# Designing an antibody Fv against a DUF3718 domain-containing protein

Target, a DUF3718 domain-containing protein from Gammaproteobacteria: MKPLNLCFVILFFSLPIMANEFSQANKLSKTPGFDKIKLTYEKCVLTKGVRFAKVSTLSETIKFAPLACKRELLAIRKFFLHSAFKQAVIIELVDSIRAGVEIDLINTVYKERLKYVK

Starting Fv, with its heavy and light chains each numbered sequentially: VH: EVQLVESGGALVQPGRSLRLSCAASGFTNGVYYSHWVRQAPGKGLEWVSGIFENVDYAGYADSVKGRFTISRDNAKNSLYLQVNSLRAEDTALYYCVKIAYDFDSDSLAVILEMYWGQGTLVTVSS VL: DIVMTQFPLSLPVTPGEPASISCRSSQSLLNIDGDNLLDWYLQKPGQSPQLLIYLASNRASGVPDRFSGSGSGTDFTLKISRVEAEDVGVYYCMQAYDDHTFGQGTRLEIK

Co-folded model of the target and the binder:
Amino acid sequence: MKPLNLCFVILFFSLPIMANEFSQANKLSKTPGFDKIKLTYEKCVLTKGVRFAKVSTLSETIKFAPLACKRELLAIRKFFLHSAFKQAVIIELVDSIRAGVEIDLINTVYKERLKYVK
Amino acid sequence: EVQLVESGGALVQPGRSLRLSCAASGFTNGVYYSHWVRQAPGKGLEWVSGIFENVDYAGYADSVKGRFTISRDNAKNSLYLQVNSLRAEDTALYYCVKIAYDFDSDSLAVILEMYWGQGTLVTVSS
Amino acid sequence: DIVMTQFPLSLPVTPGEPASISCRSSQSLLNIDGDNLLDWYLQKPGQSPQLLIYLASNRASGVPDRFSGSGSGTDFTLKISRVEAEDVGVYYCMQAYDDHTFGQGTRLEIK
């Protein structure tokens, strides 16, 4: 059995940490009061997604719709300040929320594009 | 009105254990972060531990890691700190701290309010 | 651990005059979003601490505008434009970057 190189081992151990961070972000998204701040970001991204999809490629829409909502994402990150979480953990938690919203964006953009196939 | 009341502090010998409690009253649903901060007599403030109430994640200062355990009972609106293997340097007034956030969707402002209790005194002396 | 160092440790001030307190961290408190993760607290005699300033420069609710915070990275300053008798107490800076650590405190006294 050949030994694994150090870079491969490091990457392999990082995957369980990301899954735990995503699980923690999902639990937080269900916290009373947090829904409002998350929904504000989600609504911004999805609204921009539908609008940009009319004038842009799929790739451009997925890239730029979240960037147009950076202020809303920063508000989510500020919600975690003064918590017991370390900065590295907060970054992963917020990235997990962002990734979930971007999945919803992809689905929404495809749904809009399918309306025009006929 | 929101109030935090700590209890459980006592005079104990080194190596013993205590359970500190923090009862919240007048609380609002959506208080998300709770902390313990201590202050040795005549000294400054030291953060001890924090917990997010709706997630299984807790933080600890290096000086207490492995000896102290933070926990909560959301049904009783209570925060706890189990303090084990007490040392003389753990002698302090222990404050309960809760942070509540409010969000204004029009301005995108995150407004925080921080609440402190009066403290409970732990004295570790032989 | 991030070490927080305050200066001065004792600050006698005449009422109506300005006061300035410095805080230095052993590493940058600037996060990836450009926020400086530093708070200022006041502990009045016989009271629990209270938050004055968060994120280096934002006044907490109910804090008079004579209090202001500035600085970035490793060097931070709390200023009181006109000291009043109710401002007496011990001022602490605290880093909120990782595991929270406080400075030693600055005792502000009316002389």
């Amino acid at each position: 059995m050949k030994p694994l190189n150090l870079c491969f081992v490091i990457l392999f151990f990082s995957l369980p940490i990301m899954a735990n961070e995503f699980s923690q972000a999902n639990k937080l998204s269900k916290t009373p009061g947090f829904d409002k701040i998350k929904l504000t970001y989600e609504k911004c991204v999805l609204t921009k997604g539908v609008r940009f999809a009319k004038v842009s490629t799929l790739s451009e829409t997925i890239k730029f719709a979240p960037l147009a909502c950076k202020r809303e994402l920063l508000a989510i990150r500020k919600f975690f300040l003064h918590s017991a979480f370390k900065q590295a953990v907060i970054i992963e938690l917020v990235d997990s929320i962002r990734a979930g919203v971007e999945i919803d964006l992809i689905n929404t953009v495809y749904k809009e594009r399918l309306k025009y196939v006929k | 009105e929101v109030q935090l009341v700590e209890s459980g502090g006592a005079l104990v010998q080194p190596g013993r254990s205590l359970r500190l409690s923090c009862a919240a009253s007048g609380f609002t649903n959506g208080v998300y972060y709770s902390h313990w901060v201590r202050q040795a007599p005549g000294k400054g403030l030291e953060w001890v531990s924090g917990i997010f109430e709706n997630v299984d994640y807790a933080g600890y200062a290096d000086s207490v890691k492995g000896r102290f355990t933070i926990s909560r009972d959301n049904a009783k609106n209570s925060l706890y700190l189990q303090v084990n293997s007490l040392r003389a340097e753990d002698t302090a007034l222990y404050y309960c701290v809760k942070i509540a956030y409010d969000f204004d969707s029009d301005s995108l402002a995150v407004i925080l309010e921080m609440y402190w209790g009066q403290g409970t005194l732990v004295t570790v002396s032989s | 651990d991030i070490v927080m160092t305050q200066f001065p440790l004792s600050l006698p001030v005449t009422p109506g005059e300005p006061a300035s307190i410095s805080c230095r961290s052993s590493q940058s408190l600037l996060n990836i979003d450009g926020d400086n993760l530093l708070d200022w607290y006041l502990q009045k005699p016989g009271q629990s601490p209270q938050l004055l300033i968060y994120l280096a420069s934002n006044r907490a609710s109910g804090v008079p505008d004579r209090f202001s915070g500035s600085g970035s990275g490793t060097d931070f300053t709390l200023k009181i434009s006109r000291v009043e008798a109710e401002d007496v107490g011990v001022y602490y800076c605290m880093q909120a970057y990782d595991d929270h650590t406080f400075g030693q405190g600055t005792r502000l006294e009316i002389k």

All structures and binding outcomes here are model predictions, so experiments might show something different.

## Trial 1

Were the binder to carry heavy F103L/light L37Q, how would it fare relative to the starting design?

Result: Likely on par, so the start remains the working design. Heavy Phe103 lies against target Lys36, Ile37 and Thr40, with a backbone hydrogen bond to Lys36; leucine moves to target Ala75 and Lys78. Light Gln37 still touches target Leu81 and hydrogen-bonds to Gln87, where leucine only packed. Gains and losses may cancel.

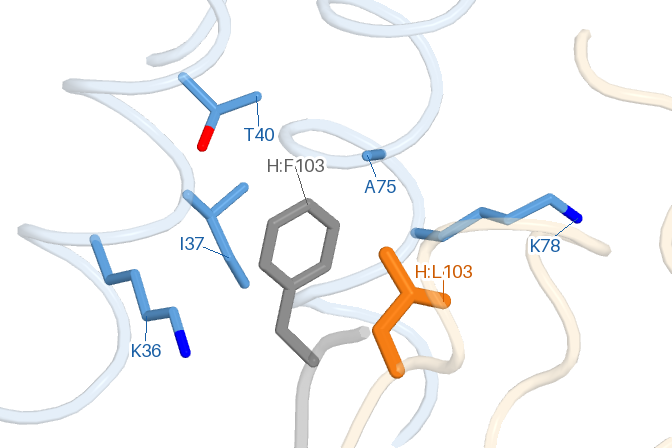
Heavy F103L, with the old side chain gray, the new one orange, and target Lys36, Ile37, Thr40, Ala75 and Lys78 blue. Dashes in these pictures mark polar contacts in a single prediction; some don't hold up in repeat predictions, and the text doesn't count them.

## Trial 2

If heavy V110Y/light H100E is introduced, does binding go down?

Result: Yes, it is predicted to drop, and the pair is discarded. Heavy Val110 rests on target Ala75 and Lys78, while light His100 hydrogen-bonds to the backbone of target Ser83. The variant cannot be placed reliably, so any explanation is tentative: tyrosine may crowd the helix, or glutamate may fail to replace histidine's bond.

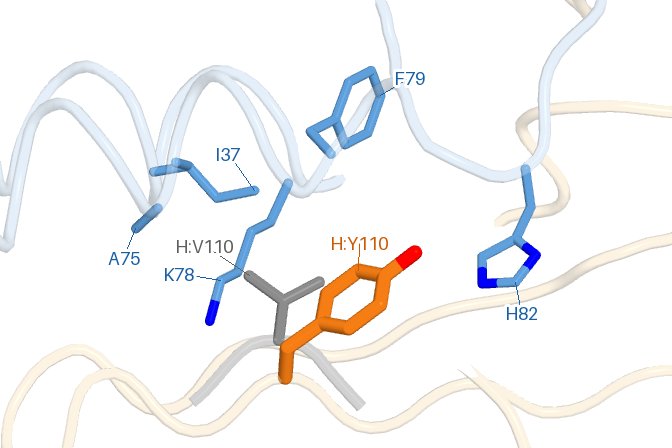
Heavy V110Y with target Ala75, Lys78 and Phe79.

## Trial 3

After heavy Y32M/F103D, how well does this binder bind?

Result: Probably less well than before, so neither substitution stays. Heavy Tyr32 covers target Thr31, Pro32, Gly33 and Phe79, and heavy Phe103 covers the patch around target Ile37. The new arrangement is uncertain. Charged aspartate plausibly suits that patch poorly, though methionine could share the blame.

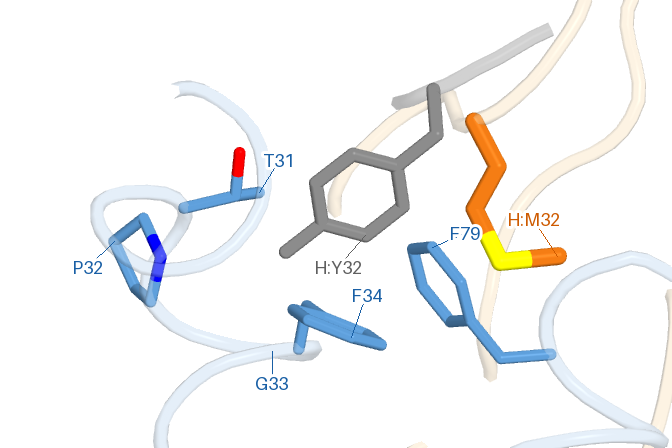
Heavy Y32M with target Thr31, Pro32, Gly33 and Phe79.

## Trial 4

What is the call on heavy G50K/Y101E: keep, cut, or indifferent?

Result: Cut; predicted binding worsens sharply. Heavy Gly50 grazes target Ala84, and heavy Tyr101 leans on target Phe79. No dependable structure emerges for the variant. Lysine may not fit where glycine sits, and glutamate may be a poor partner for an aromatic ring.

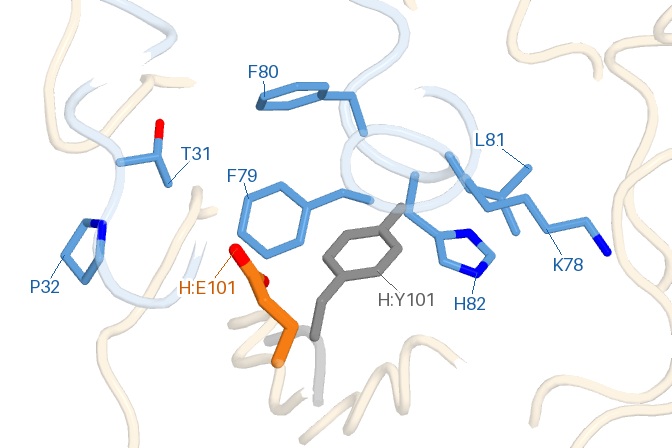
Heavy Y101E with target Lys78, Phe79 and His82.

## Trial 5

Does the binder bind the target better with heavy Y32V/Y57H?

Result: Yes, it is predicted to, and this becomes the working design. Heavy Val32 keeps target Thr31 and Phe79 but gives up tyrosine's packing and hydrogen bonds at target Pro32 and Gly33, which therefore seem dispensable. Heavy His57 meets target Ala84 and Phe85 just as tyrosine does. These contacts do not explain the gain.

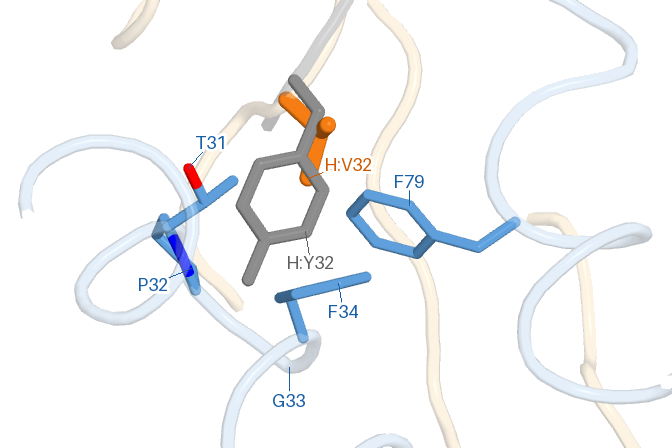
Heavy Y32V with target Thr31, Pro32, Gly33 and Phe79.

## Trial 6

Were the binder to carry heavy F103L/L108M, how would it compare with the working design?

Result: Likely far worse, and the pair is dropped. Heavy Leu103 retains target Ile37 but loses Lys36 and Thr40. Heavy Met108 keeps leucine's contacts with target Arg71 and Glu72 and also reaches Thr40. Losing the ring may hurt, but F103L is tolerated in trial 1, so methionine or the changed background probably matters too.

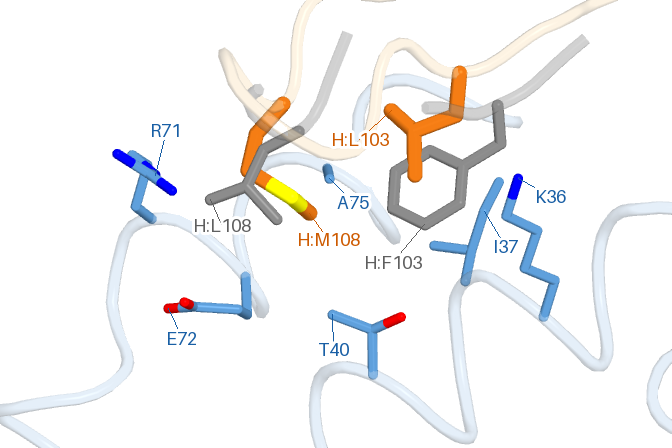
Heavy F103L/L108M with target Lys36, Ile37, Thr40, Arg71 and Glu72.

## Trial 7

If heavy N54R/F103W is introduced, does binding go down?

Result: Yes, modelled binding falls, and the working design stands. Heavy Arg54 touches target Thr31, as asparagine does. Heavy Trp103 holds target Ile37 and Thr40 but lets go of Lys36, and heavy Val110 loses target Ala75. Either larger side chain may be too bulky for its site.

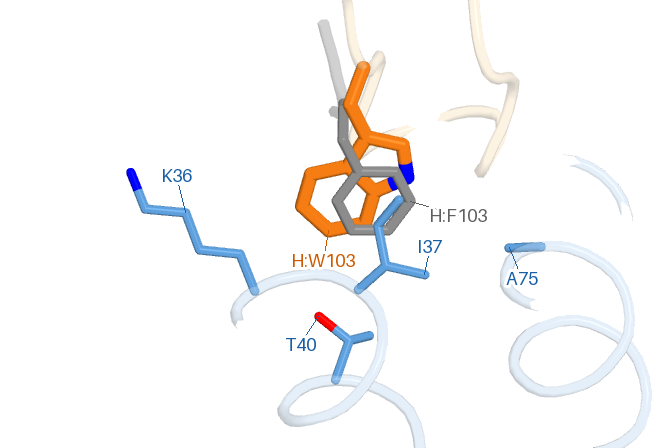
Heavy F103W with target Lys36, Ile37, Thr40 and Ala75.

## Trial 8

After heavy Y33H/light D35I, how well does this binder bind?

Result: Probably better than before, and both substitutions carry forward. Heavy His33 preserves tyrosine's hydrogen bond to the target Phe79 backbone and its packing against target His82 and Ser83. Light Asp35 only skims target Lys78 and Leu81, whereas isoleucine settles against Leu81. Heavy His35 also gains contact with target Ser83. A hydrophobic partner for the target's leucine is a plausible benefit, though neither substitution is tested alone.

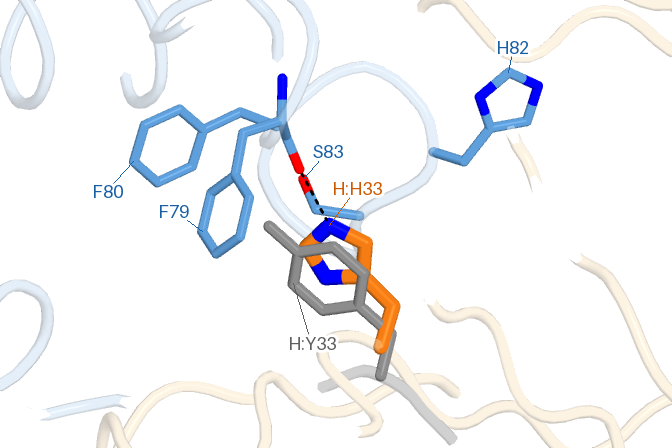
Heavy Y33H with target Phe79, His82 and Ser83.

## Trial 9

What is the call on heavy N54S/light A96L: keep, cut, or indifferent?

Result: Keep; predicted binding improves, and both join the working design. Heavy Ser54 maintains asparagine's packing and hydrogen bond with target Thr31 using a smaller side chain. Light Ala96 scarcely reaches target Leu81, His82 and Gln87, while leucine packs against His82. Heavy Val55 also picks up target Gln24. A closer fit at either site could account for the gain.

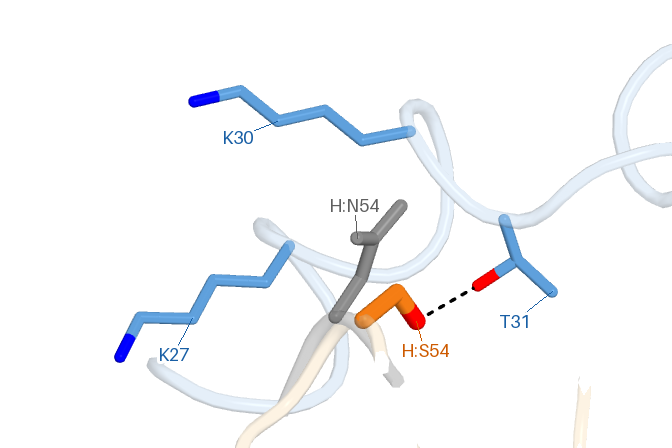
Heavy N54S with target Lys27, Lys30 and Thr31.

## Trial 10

Does the binder bind the target better with heavy V110S/light L37F?

Result: No, it is expected to bind much worse, so neither is kept. Heavy Ser110 gives up valine's packing on target Ala75 and only brushes Lys78. Light Phe37 meets target Leu81 and Gln87 as leucine does, but light Ile32 loses target Arg77 and light Leu55 loses target His82. Serine probably leaves the helix poorly covered, and the ring may displace its neighbours.

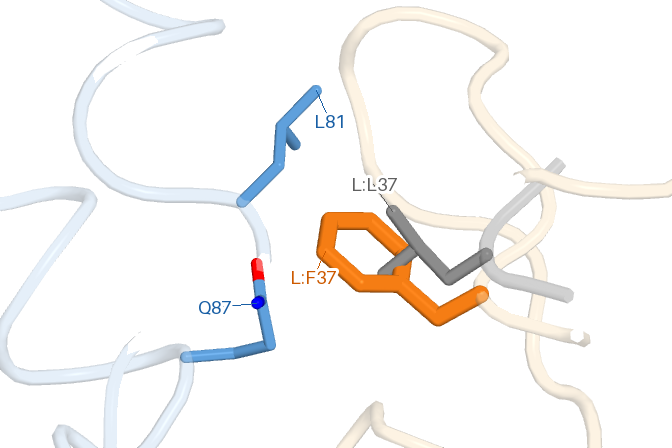
Light L37F with target Leu81 and Gln87.

## Trial 11

Were the binder to carry heavy V55L/Y101M, how would it fare?

Result: Likely on par with the working design, which is unchanged. Heavy Leu55 adds target Phe85 to valine's contacts with Gln24, Lys27 and Leu28. Heavy Met101 stays against target Phe79 but lacks tyrosine's hydrogen bond to its backbone. Nonpolar packing may suffice there, or the leucine may offset a loss.

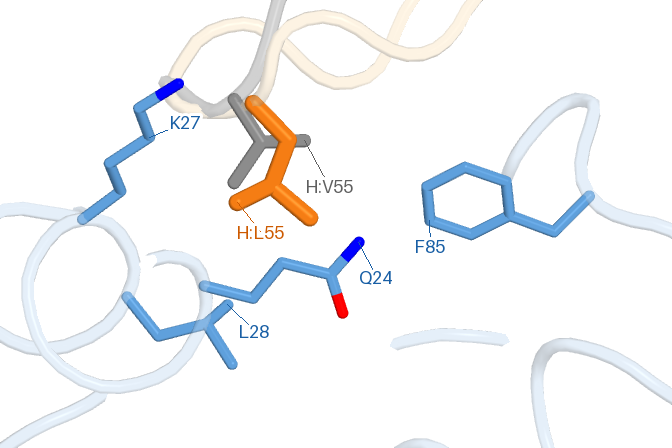
Heavy V55L with target Gln24, Lys27, Leu28 and Phe85.

## Trial 12

If light D39W/L96R is introduced, does binding go down?

Result: Yes, computed binding drops steeply, and the pair is rejected. Beforehand, light Asp39 hydrogen-bonds to target His82 and light Leu96 packs against it. Tryptophan also bonds to that histidine and presses on target Leu81, while arginine bonds to the backbone of target Leu81, Ser83 and Phe85. However, light Ile32, Leu55 and Tyr97 lose packing. Crowding or a buried positive charge may outweigh the new bonds.

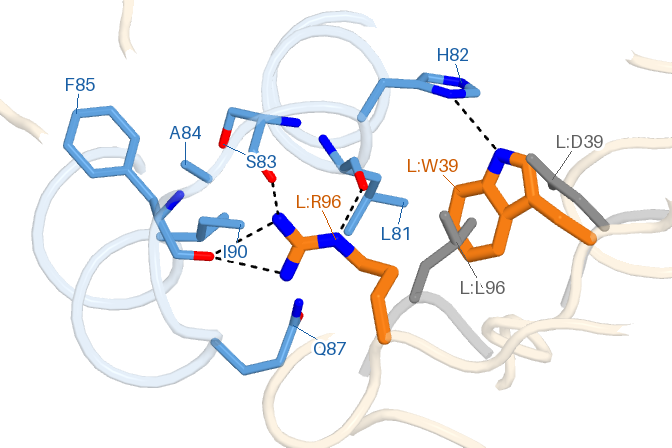
Light D39W/L96R with target Leu81, His82, Ser83, Phe85 and Gln87.

## Trial 13

After heavy A58P/L108S, how well does this binder bind?

Result: Probably about as well as before, so the pair is not adopted. Heavy Ala58 hardly reaches target Ala84, and proline makes no lasting contact. Heavy Ser108 keeps target Arg71 but loses Glu72. These positions may contribute little, or new packing elsewhere, such as heavy Phe52 on target Phe79, may compensate.

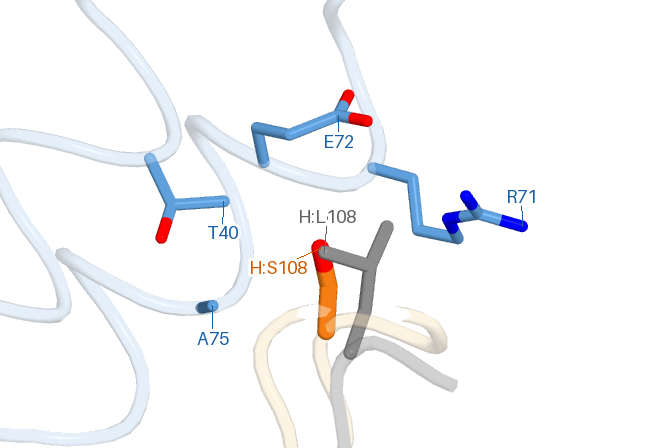
Heavy L108S with target Arg71 and Glu72.

## Trial 14

What is the call on heavy G59R/light L96D: keep, cut, or indifferent?

Result: Indifferent; predicted binding is flat, and the working design stays. Heavy Gly59 grazes target Ala84; arginine packs there and on target Lys86, bringing like charges together. Light Asp96 remains against target His82 and adds a hydrogen bond to its backbone, but light Ile35 and Leu37 lose target Leu81. The new contacts may balance the repulsion and lost packing.

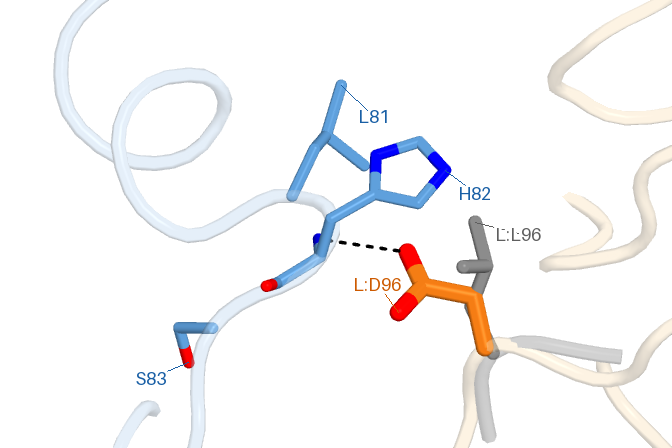
Light L96D with target Leu81, His82 and Ser83.

## Trial 15

Does the binder bind the target better with heavy L112Y/light L37I?

Result: No, it is predicted to bind worse, and both are set aside. Heavy Tyr112 keeps leucine's contact with target His82 and adds a hydrogen bond to the target Lys78 backbone. Light Ile37 holds target Leu81 but loses Gln87. Isoleucine's earlier branching may shorten its reach, or tyrosine may fit awkwardly despite its bond.

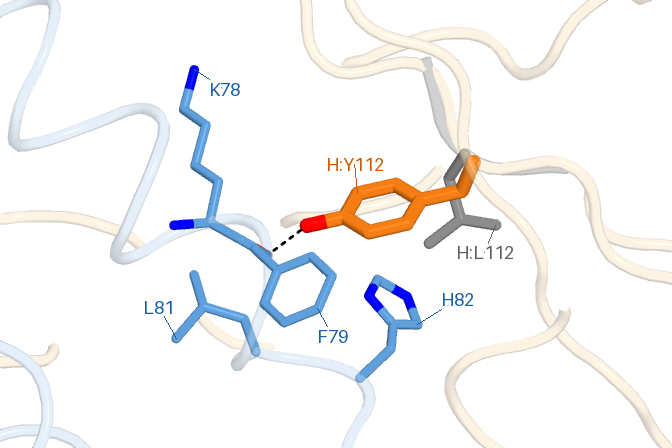
Heavy L112Y with target Lys78 and His82.

## Trial 16

Were the binder to carry heavy H35E/S54D, how would it compare with the working design?

Result: Likely worse, so neither carries forward. Heavy His35 hydrogen-bonds to the backbone of target His82, which glutamate scarcely reaches, and heavy Ile99 also loses that residue. Heavy Asp54 still touches target Thr31 but without serine's hydrogen bond. Carboxylates cannot donate hydrogen bonds, which may explain the missing bonds.

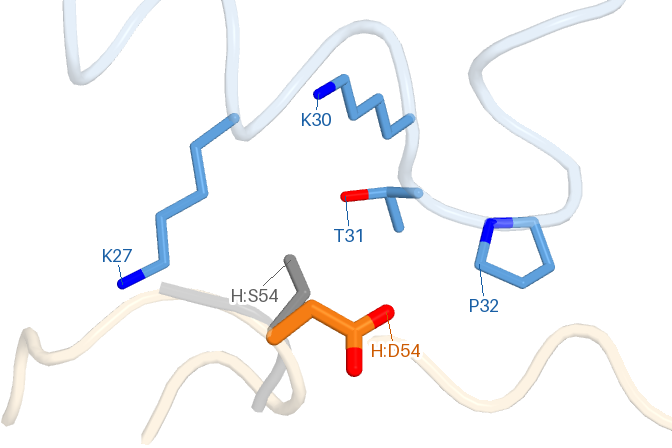
Heavy S54D with target Lys27, Lys30 and Thr31.

## The final design

The best design is the working design from trial 9, carrying heavy Y32V/Y33H/N54S/Y57H and light D35I/A96L. It is predicted to bind far better than the start, and its interface is modelled with confidence.

Final sequence: VH: EVQLVESGGALVQPGRSLRLSCAASGFTNGVVHSHWVRQAPGKGLEWVSGIFESVDHAGYADSVKGRFTISRDNAKNSLYLQVNSLRAEDTALYYCVKIAYDFDSDSLAVILEMYWGQGTLVTVSS VL: DIVMTQFPLSLPVTPGEPASISCRSSQSLLNIDGINLLDWYLQKPGQSPQLLIYLASNRASGVPDRFSGSGSGTDFTLKISRVEAEDVGVYYCMQLYDDHTFGQGTRLEIK

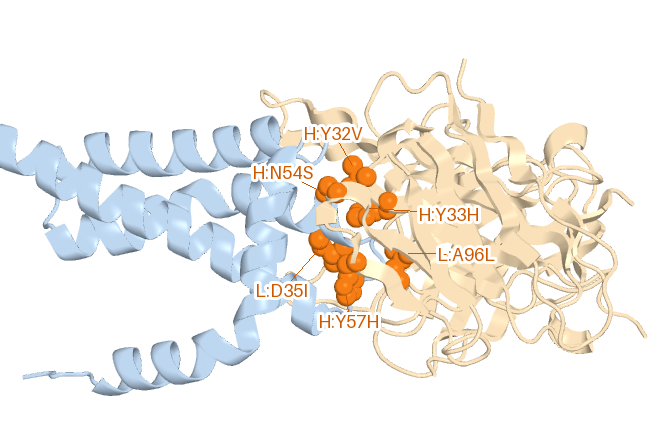
The whole final complex, with the target pale blue, the binder pale orange and side chains that differ from the start as orange spheres.

## What this target wants

The predictions favor a close fit around target Phe79 to Gln87, centred on His82. Heavy His33, Ile99 and Leu112 and light Leu55 and Leu96 surround that histidine, while heavy His35 and light Asp39 hydrogen-bond to it. Aliphatic side chains at light 35 and 37 cover target Leu81. Acidic light Asp33 and Asp99 pair with target Arg77 and Lys86, though neither is varied.

Elsewhere, the favored design has phenylalanine at heavy 103 against target Lys36, Ile37 and Thr40, and compact valine at heavy 110 against target Ala75 and Lys78. Target Phe79 appears to suit valine at heavy 32 and tyrosine or methionine at heavy 101. Target Thr31 takes a small, neutral hydrogen-bonding partner at heavy 54, and target Phe85 meets the rings of heavy Phe52 and His57.

Because substitutions come in pairs, advice on single positions is inferred. The predictions discourage acids at heavy 35, 54, 101 and 103 and light 100, serine or tyrosine at heavy 110, and added bulk at heavy 50 and 112 or light 37 and 39. They also disfavor arginine at light 96, where extra hydrogen bonds seem not to repay disturbed packing.